# Editing a minibinder against a DUF5655 protein

The target is a bacterial DUF5655 domain-containing protein.

Target sequence: MSGNGGATAEIESFIAEWAGDTEPMRQWFERFYLQLKELADVELQFAARPGVSYSMRPKHARQKDRDLFAIVDVIDDDPAARWLSVCFYEDMITDPDERGELIPGGLAGSDGYCFDMFEDDEKLAHYLMARIAEAAVSASR

Starting binder sequence: SSEEALEKLINYSKSFPYIKDLIKEKYEKFGEQLDEFIQNIVKAIEESIPFAPYLLHVVKKFLEKMN

A model of the two together, with the target as the first chain:
């Protein structure tokens, strides 16, 4: 069963209508979407800000104080060359390969930890899928 | 207006001196080419103030890619 029905439809429409022919970033964003869509007790929100970002934000039903456990953004400053920013609360994940960047206070006053994917990098993408799974487990507790 | 949006972005970035200086530097170099982006980012910040530091991180990354 999918999460938020309205957000699911919006995300799928965005993927289908992806401007700028940036297929690797579209493909990886879709992989992250499908991963999140399949998680139990996860609802998805989507905030479309053309020219800035398209933000997919999962929340686990057990979260009481936080409204999300990740931010999966398509950065749309150049629609012909979009890139992905995947962010977490720092305390919900580990970064064993030291790929991320700390954003002090960046998530509503809590420290964020962000990863940027500028190009088709399969190893980074799978690394981020693992971080998403880790964050979902943290959010379920 | 473009002038109003730039002033707002500078104000929102005041606690992040590197980002503030980068905005000023790039605006001096690229001018009105940045007007639409600045207006859009200010709108995004105003819609979600608690996440302003993350959005300023996006601004930083975008501007750093501009030579």
């Amino acid at each position: 069963m999918s999460g938020n029905g309205g957000a699911t439809a919006e995300i799928e429409s965005f993927i289908a209508e992806w401007a700028g022919d940036t297929e690797p970033m579209r493909q990886w964003f879709e992989r992250f979407y499908l991963q999140l869509k399949e998680l139990a007790d996860v609802e998805l929100q989507f905030a479309a800000r053309p020219g800035v970002s398209y933000s997919m934000r999962p929340k686990h039903a057990r979260q009481k104080d936080r409204d999300l456990f990740a931010i999966v953004d398509v950065i749309d400053d150049d629609p012909a060359a979009r890139w992905l920013s995947v962010c977490f609360y720092e305390d919900m994940i580990t970064d064993p390969d030291e790929r991320g960047e700390l954003i002090p206070g960046g998530l509503a006053g809590s420290d964020g930890y962000c990863f940027d994917m500028f190009e088709d990098d399969e190893k980074l993408a799978h690394y981020l899928m693992a971080r998403i799974a880790e964050a979902a487990v943290s959010a379920s507790r | 207006s473009s002038e109003e949006a730039l002033e707002k972005l500078i104000n929102y970035s005041k606690s992040f001196p590197y980002i503030k200086d980068l905005i000023k530097e790039k605006y001096e170099k690229f001018g009105e080419q940045l007007d639409e982006f600045i207006q859009n980012i200010v709108k995004a910040i105003e819609e979600s103030i608690p996440f302003a530091p993350y959005l300023l991180h996006v601004v930083k990354k975008f501007l750093e890619k501009m030579n």

All structures and binding outcomes here are computed predictions, not measurements.

## Design 1

Binder Glu47 forms a salt bridge with target Arg49, while binder Lys61 lies against target Trp83 and pairs with Glu101 and Asp116. What happens with Glu47 to Tyr plus Lys61 to Glu?

Prediction: The design ranks far lower than the start, which remains the current lead. It cannot be placed reliably on the target. Glu61 may repel lysine's former acidic partners, but the two edits are not separated.

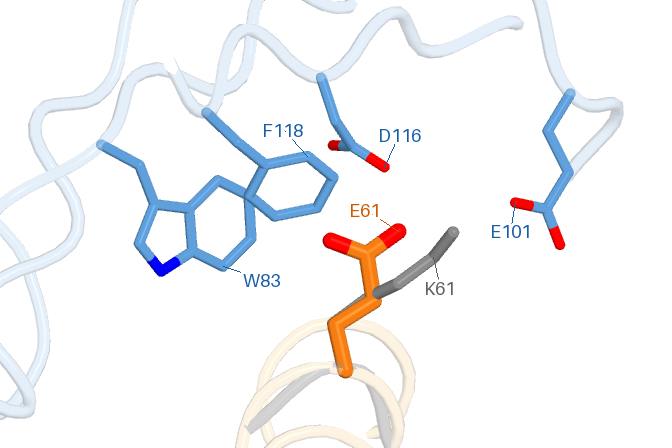
Lys61 to Glu, overlaid on the earlier pose, with the old side chain gray, the new one orange and target Trp83, Glu101 and Asp116 blue. Throughout, dashed lines are the polar contacts of just the one model drawn; a bond that most other predictions lack is treated as absent in the text.

## Design 2

What does Glu47 to Ser alone do, replacing the salt-bridge partner of target Arg49?

Prediction: The ranking hardly moves, and the edit is not kept. Serine only grazes Arg49, suggesting that this salt bridge is dispensable.

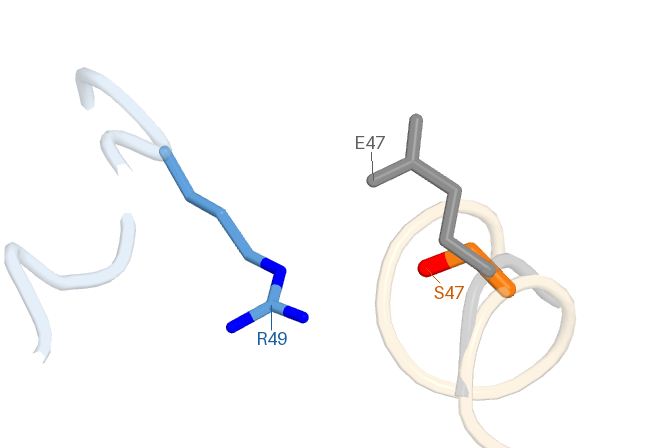
Glu47 to Ser beside target Arg49.

## Design 3

Binder Ile41 brushes target Val52, and binder Pro50 meets target Ala108 through packing and a backbone hydrogen bond. How do Ile41 to Met and Pro50 to Lys fare together?

Prediction: They rank about level with the current lead, which stays. Binder Met41 and Asn40 now rest against Val52. Lys50 preserves both interactions with Ala108, plausibly because a backbone bond can survive a change of side chain.

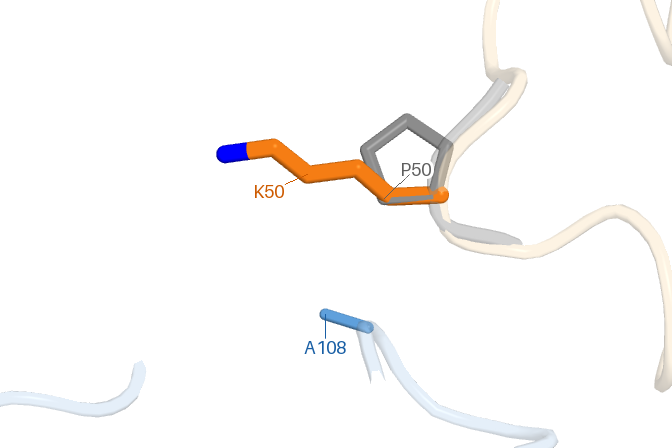
Pro50 to Lys beside target Ala108.

## Design 4

Binder Tyr54, in helix 4, hydrogen-bonds to target Asp73 and Ser85 and packs against Asp73, Cys87 and Cys114. What follows from Tyr54 to Lys?

Prediction: This is a predicted loss, with no dependable pose, so tyrosine stays. A flexible lysine probably cannot replace both the ring's packing and the hydroxyl's bonds on these target strands.

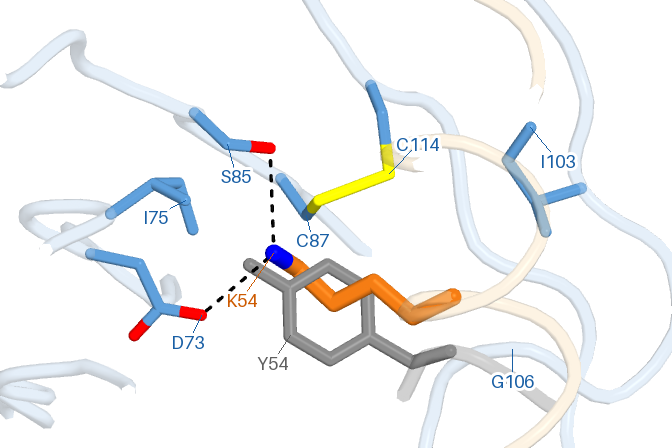
Tyr54 to Lys among target Asp73, Ser85, Cys87 and Cys114.

## Design 5

Binder Lys60 makes a salt bridge with target Glu101. Does Lys60 to Tyr change the ranking?

Prediction: It ranks about the same and is set aside. Tyrosine makes no lasting target contact, so the bridge appears to contribute little.

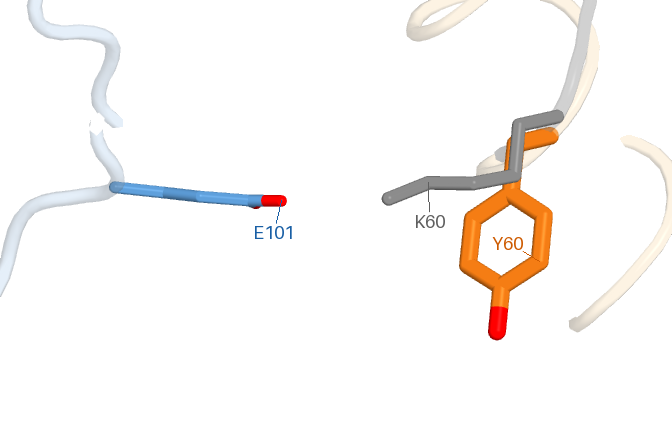
Lys60 to Tyr near target Glu101.

## Design 6

Binder Phe37, in helix 3, only skims target Gly51 and Asp77. What does Phe37 to Tyr do?

Prediction: A large predicted gain makes this the current lead. Tyr37 now packs against Asp77. The added hydroxyl may extend the ring's reach and suit this polar loop, although no hydrogen bond is seen.

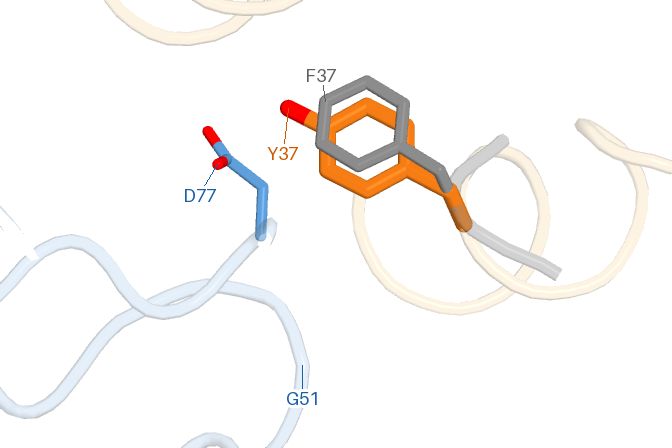
Phe37 to Tyr beside target Gly51 and Asp77.

## Design 7

Binder Ile23, in helix 2, has no consistent target contact, while binder Lys60 pairs with target Glu101. What about Ile23 to Val with Lys60 to Glu?

Prediction: The design ranks worse than the current lead and is dropped. Neither new residue holds a target contact. Binder Lys61 loses its bridge to target Asp116, binder His57 trades packing against Glu101 for a hydrogen bond to Asp116, and binder Asn40 meets target Val52. Added negative charge may disturb this acidic patch, though Val23 could also affect the binder's fold.

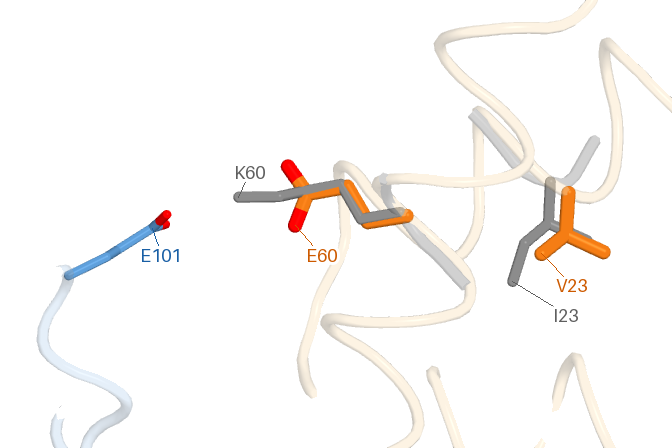
Lys60 to Glu and Ile23 to Val, with target Glu101.

## Design 8

Binder Val58, in helix 4, rests against target Ile75. How does Val58 to Leu compare?

Prediction: It is a far better predicted binder and becomes the current lead. Leu58 still contacts Ile75, binder Tyr54 now reaches target Gly106, and binder Lys65 forms a salt bridge with target Asp77. The longer hydrophobic side chain probably fills the space better and helps seat the helix.

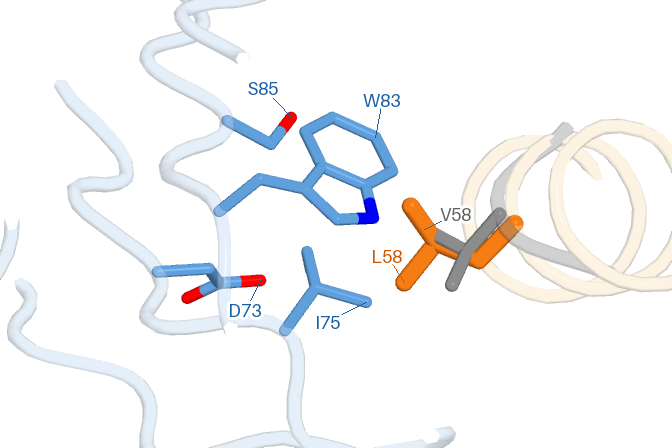
Val58 to Leu among target Asp73, Ile75, Trp83 and Ser85.

## Design 9

With binder Lys65 now paired with target Asp77, what does Lys65 to Arg bring?

Prediction: Predicted binding is essentially unchanged, and lysine stays. Arginine gives up the bridge and lies against target Phe118, perhaps an even exchange.

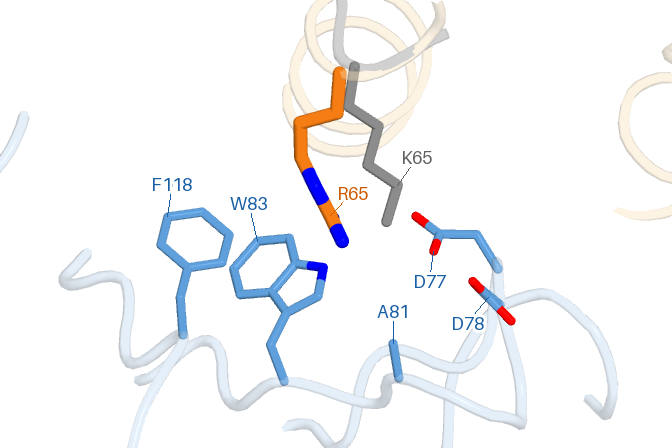
Lys65 to Arg near target Asp77, Trp83 and Phe118.

## Design 10

What if Lys60 to Val puts a small hydrophobic residue in place of target Glu101's salt-bridge partner?

Prediction: The design roughly ties with the current lead and is not adopted. Valine finds no stable target contact, again suggesting that this bridge is optional.

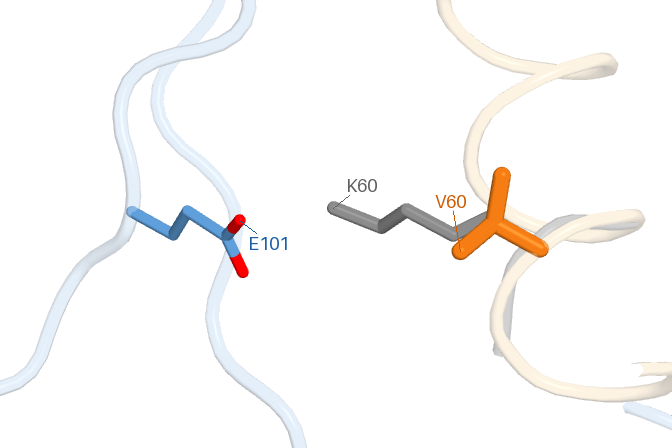
Lys60 to Val near target Glu101.

## Design 11

Binder Tyr37 lies against target Asp77. What is the effect of Tyr37 to Gln?

Prediction: The edit is predicted to weaken binding, so tyrosine remains. Glutamine scarcely reaches Asp77. Since phenylalanine also ranks below tyrosine, the position seems to favor a ring and a polar tip together.

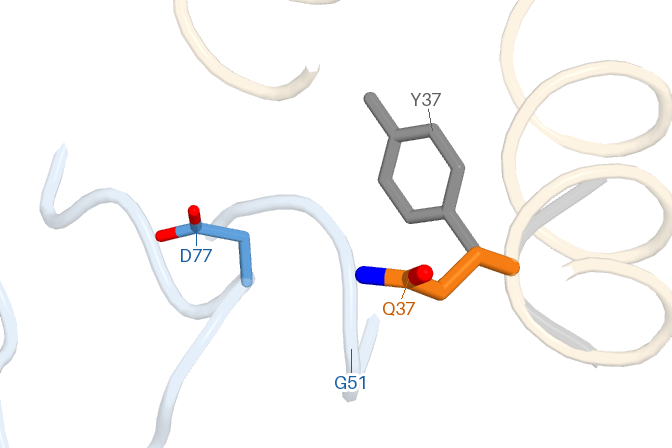
Tyr37 to Gln beside target Gly51 and Asp77.

## Design 12

Binder Ser48, in a loop, hydrogen-bonds to target Arg49, while binder Leu55 has no regular target partner. How do Ser48 to Glu and Leu55 to Tyr perform?

Prediction: The design ranks higher, and both edits enter the current lead. Glu48 forms a salt bridge with target Arg57, while Tyr55 hydrogen-bonds to target Arg49 and packs against Val52. Binder Ile41 and Glu47 also gain packing against Val52 and Arg49, respectively. Charge pairing and tyrosine's longer reach could both help, but neither edit is tested alone.

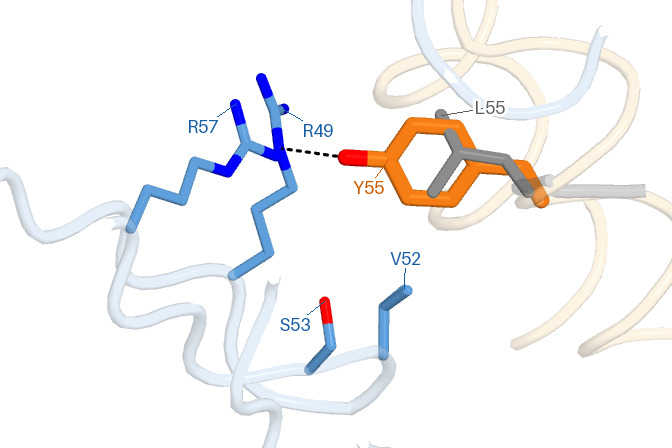
Leu55 to Tyr among target Arg49, Val52, Ser53 and Arg57.

## Design 13

Binder Pro53 sits against target Gly105 and Gly106, and binder Tyr55 engages target Arg49 and Val52. What comes of Pro53 to Ala with Tyr55 to Phe?

Prediction: There is little change in rank, and the current lead holds. Ala53 retains only Gly105. Phe55 loses the hydrogen bond but packs against both partners. Binder Glu48 adds a bridge to Arg49 and binder Phe51 meets target Arg57, which may compensate.

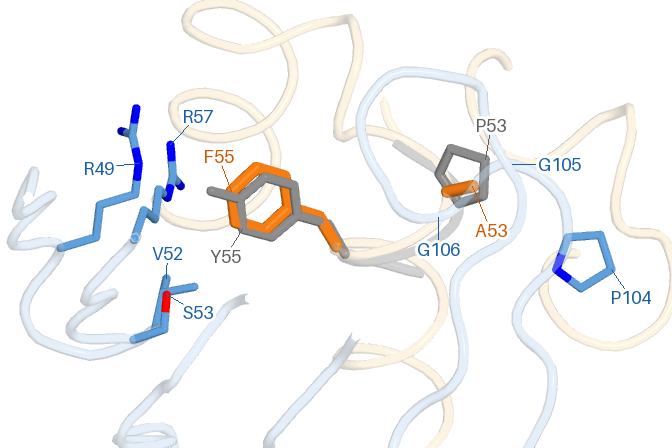
Tyr55 to Phe and Pro53 to Ala, with target Arg49, Val52, Gly105 and Gly106.

## Design 14

In the current lead, binder Lys65 only brushes target Asp77 and Trp83. What does Lys65 to Trp do?

Prediction: It is a far poorer predicted binder and is discarded. No trustworthy pose emerges, so contacts cannot explain the result. The rigid, bulky ring may not fit where flexible lysine and arginine do.

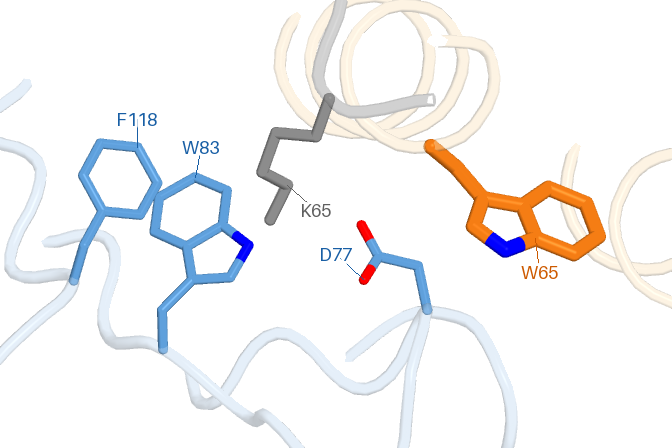
Lys65 to Trp, overlaid on the earlier pose, near target Asp77, Trp83 and Phe118.

## Design 15

Binder Glu47 packs and pairs with target Arg49, and binder Pro53 contacts target Gly105 and Gly106. Where does Glu47 to Ala plus Pro53 to Ser rank?

Prediction: It ranks alongside the current lead without replacing it. Ser53 hydrogen-bonds to the backbone of target Pro104, Gly105 and Gly106. Ala47 hardly contacts Arg49 and binder Ala44 loses its packing there, but binder Glu48 now packs and pairs with that arginine. Binder Phe51 also reaches target Arg57. These changes seem to cancel.

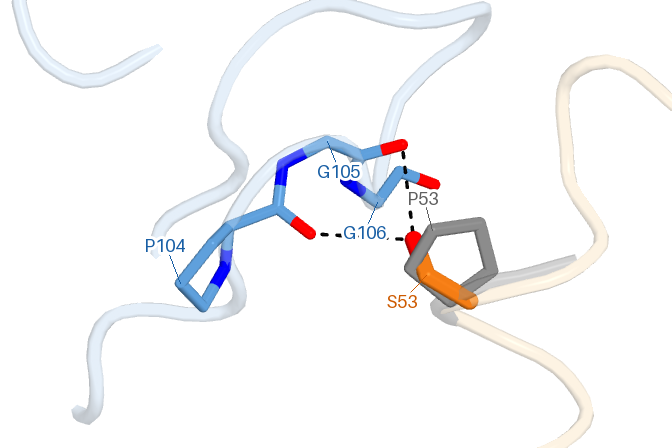
Pro53 to Ser beside target Pro104, Gly105 and Gly106.

## Design 16

Binder Phe62 leans on target Asp77. Does Phe62 to Val matter?

Prediction: The rank is much the same, and phenylalanine stays. Valine still contacts Asp77, so the ring seems unnecessary. Binder Tyr54 trades target Gly106 for Ile71, while binder His57 and Lys61 gain packing against target Cys114 and Asp116, respectively.

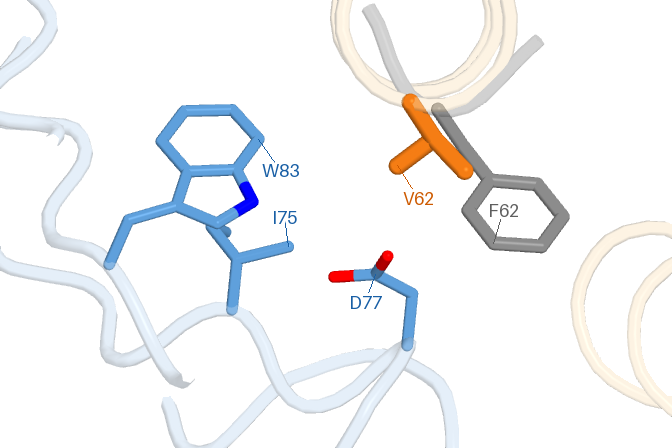
Phe62 to Val near target Ile75, Asp77 and Trp83.

## Design 17

Binder Glu48 pairs with target Arg57. What happens when Glu48 to Asp shortens the side chain?

Prediction: There is no clear predicted gain or loss, and glutamate stays. Aspartate keeps the salt bridge, although binder Ala44 and Glu47 stop packing against target Arg49. Either acid appears to serve.

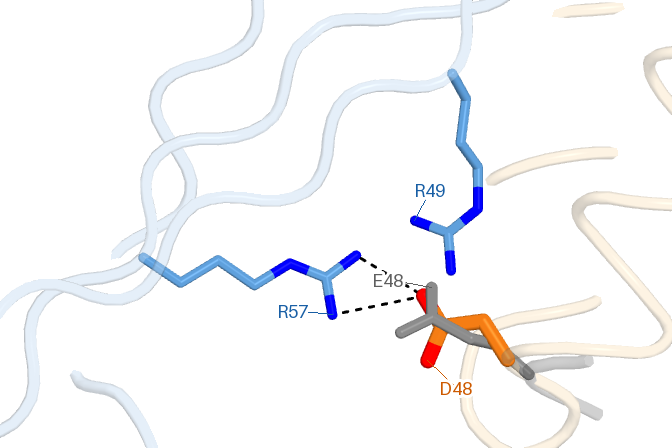
Glu48 to Asp beside target Arg49 and Arg57.

## Design 18

Binder Lys60 still bridges to target Glu101. How does Lys60 to Arg fare?

Prediction: It ranks on a par with the current lead and is not kept. Arginine preserves the bridge, but tyrosine and valine were neutral without it, suggesting a tolerant position.

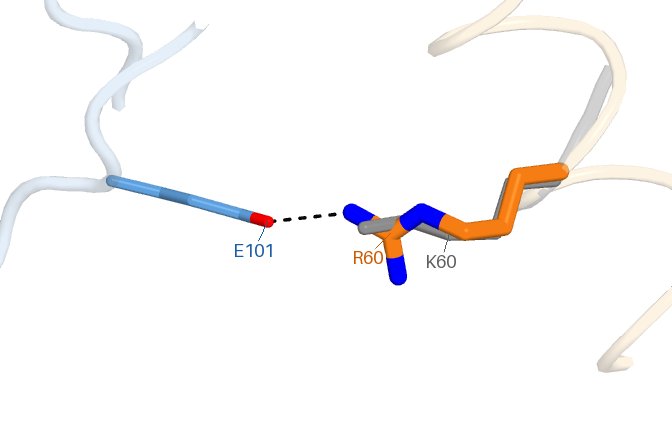
Lys60 to Arg beside target Glu101.

## The best-ranked design

Design 12 is the overall best and ranks far higher than the start. It carries Phe37 to Tyr, Ser48 to Glu, Leu55 to Tyr and Val58 to Leu.

Final binder sequence: SSEEALEKLINYSKSFPYIKDLIKEKYEKFGEQLDEYIQNIVKAIEEEIPFAPYYLHLVKKFLEKMN

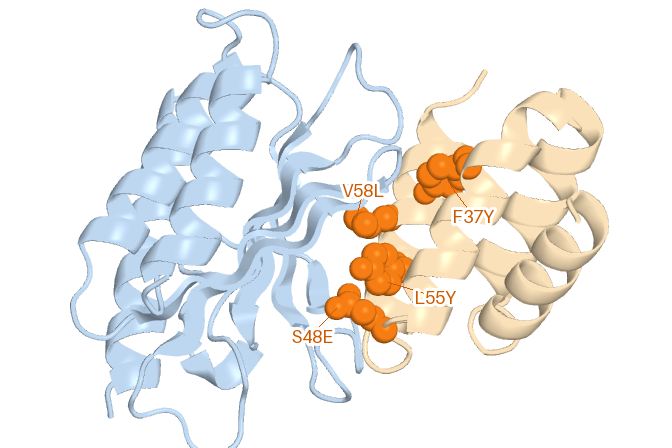
The final complex, with the target pale blue, the binder pale orange and side chains that differ from the start as orange spheres.

## What this target wants from a binder

The predictions favor helix 4 lying against the target's strands, with tyrosine at binder position 54 bonding to target Asp73 and Ser85, and leucine at 58 covering target Ile75. On helix 3, they prefer tyrosine at 37, against target Asp77. An acid at binder position 48 and an aromatic ring at 55 are favored as a pair, facing target Arg57, Arg49 and Val52.

Binder Phe51 covers target Leu68, Ile71, Leu107 and Ala108, and binder Lys61 pairs with target Glu101 and Asp116. These contacts suggest keeping a hydrophobic residue at 51 and a positive one at 61, though neither is tested alone.

Binder positions 41, 47, 50, 53, 60 and 62 accept some substitutions with little predicted effect. The predictions disfavor lysine at 54, glutamine or phenylalanine at 37, and especially tryptophan at 65. Glutamate at 60 or 61, facing the target's acidic patch, also looks risky, although that evidence comes only from paired edits.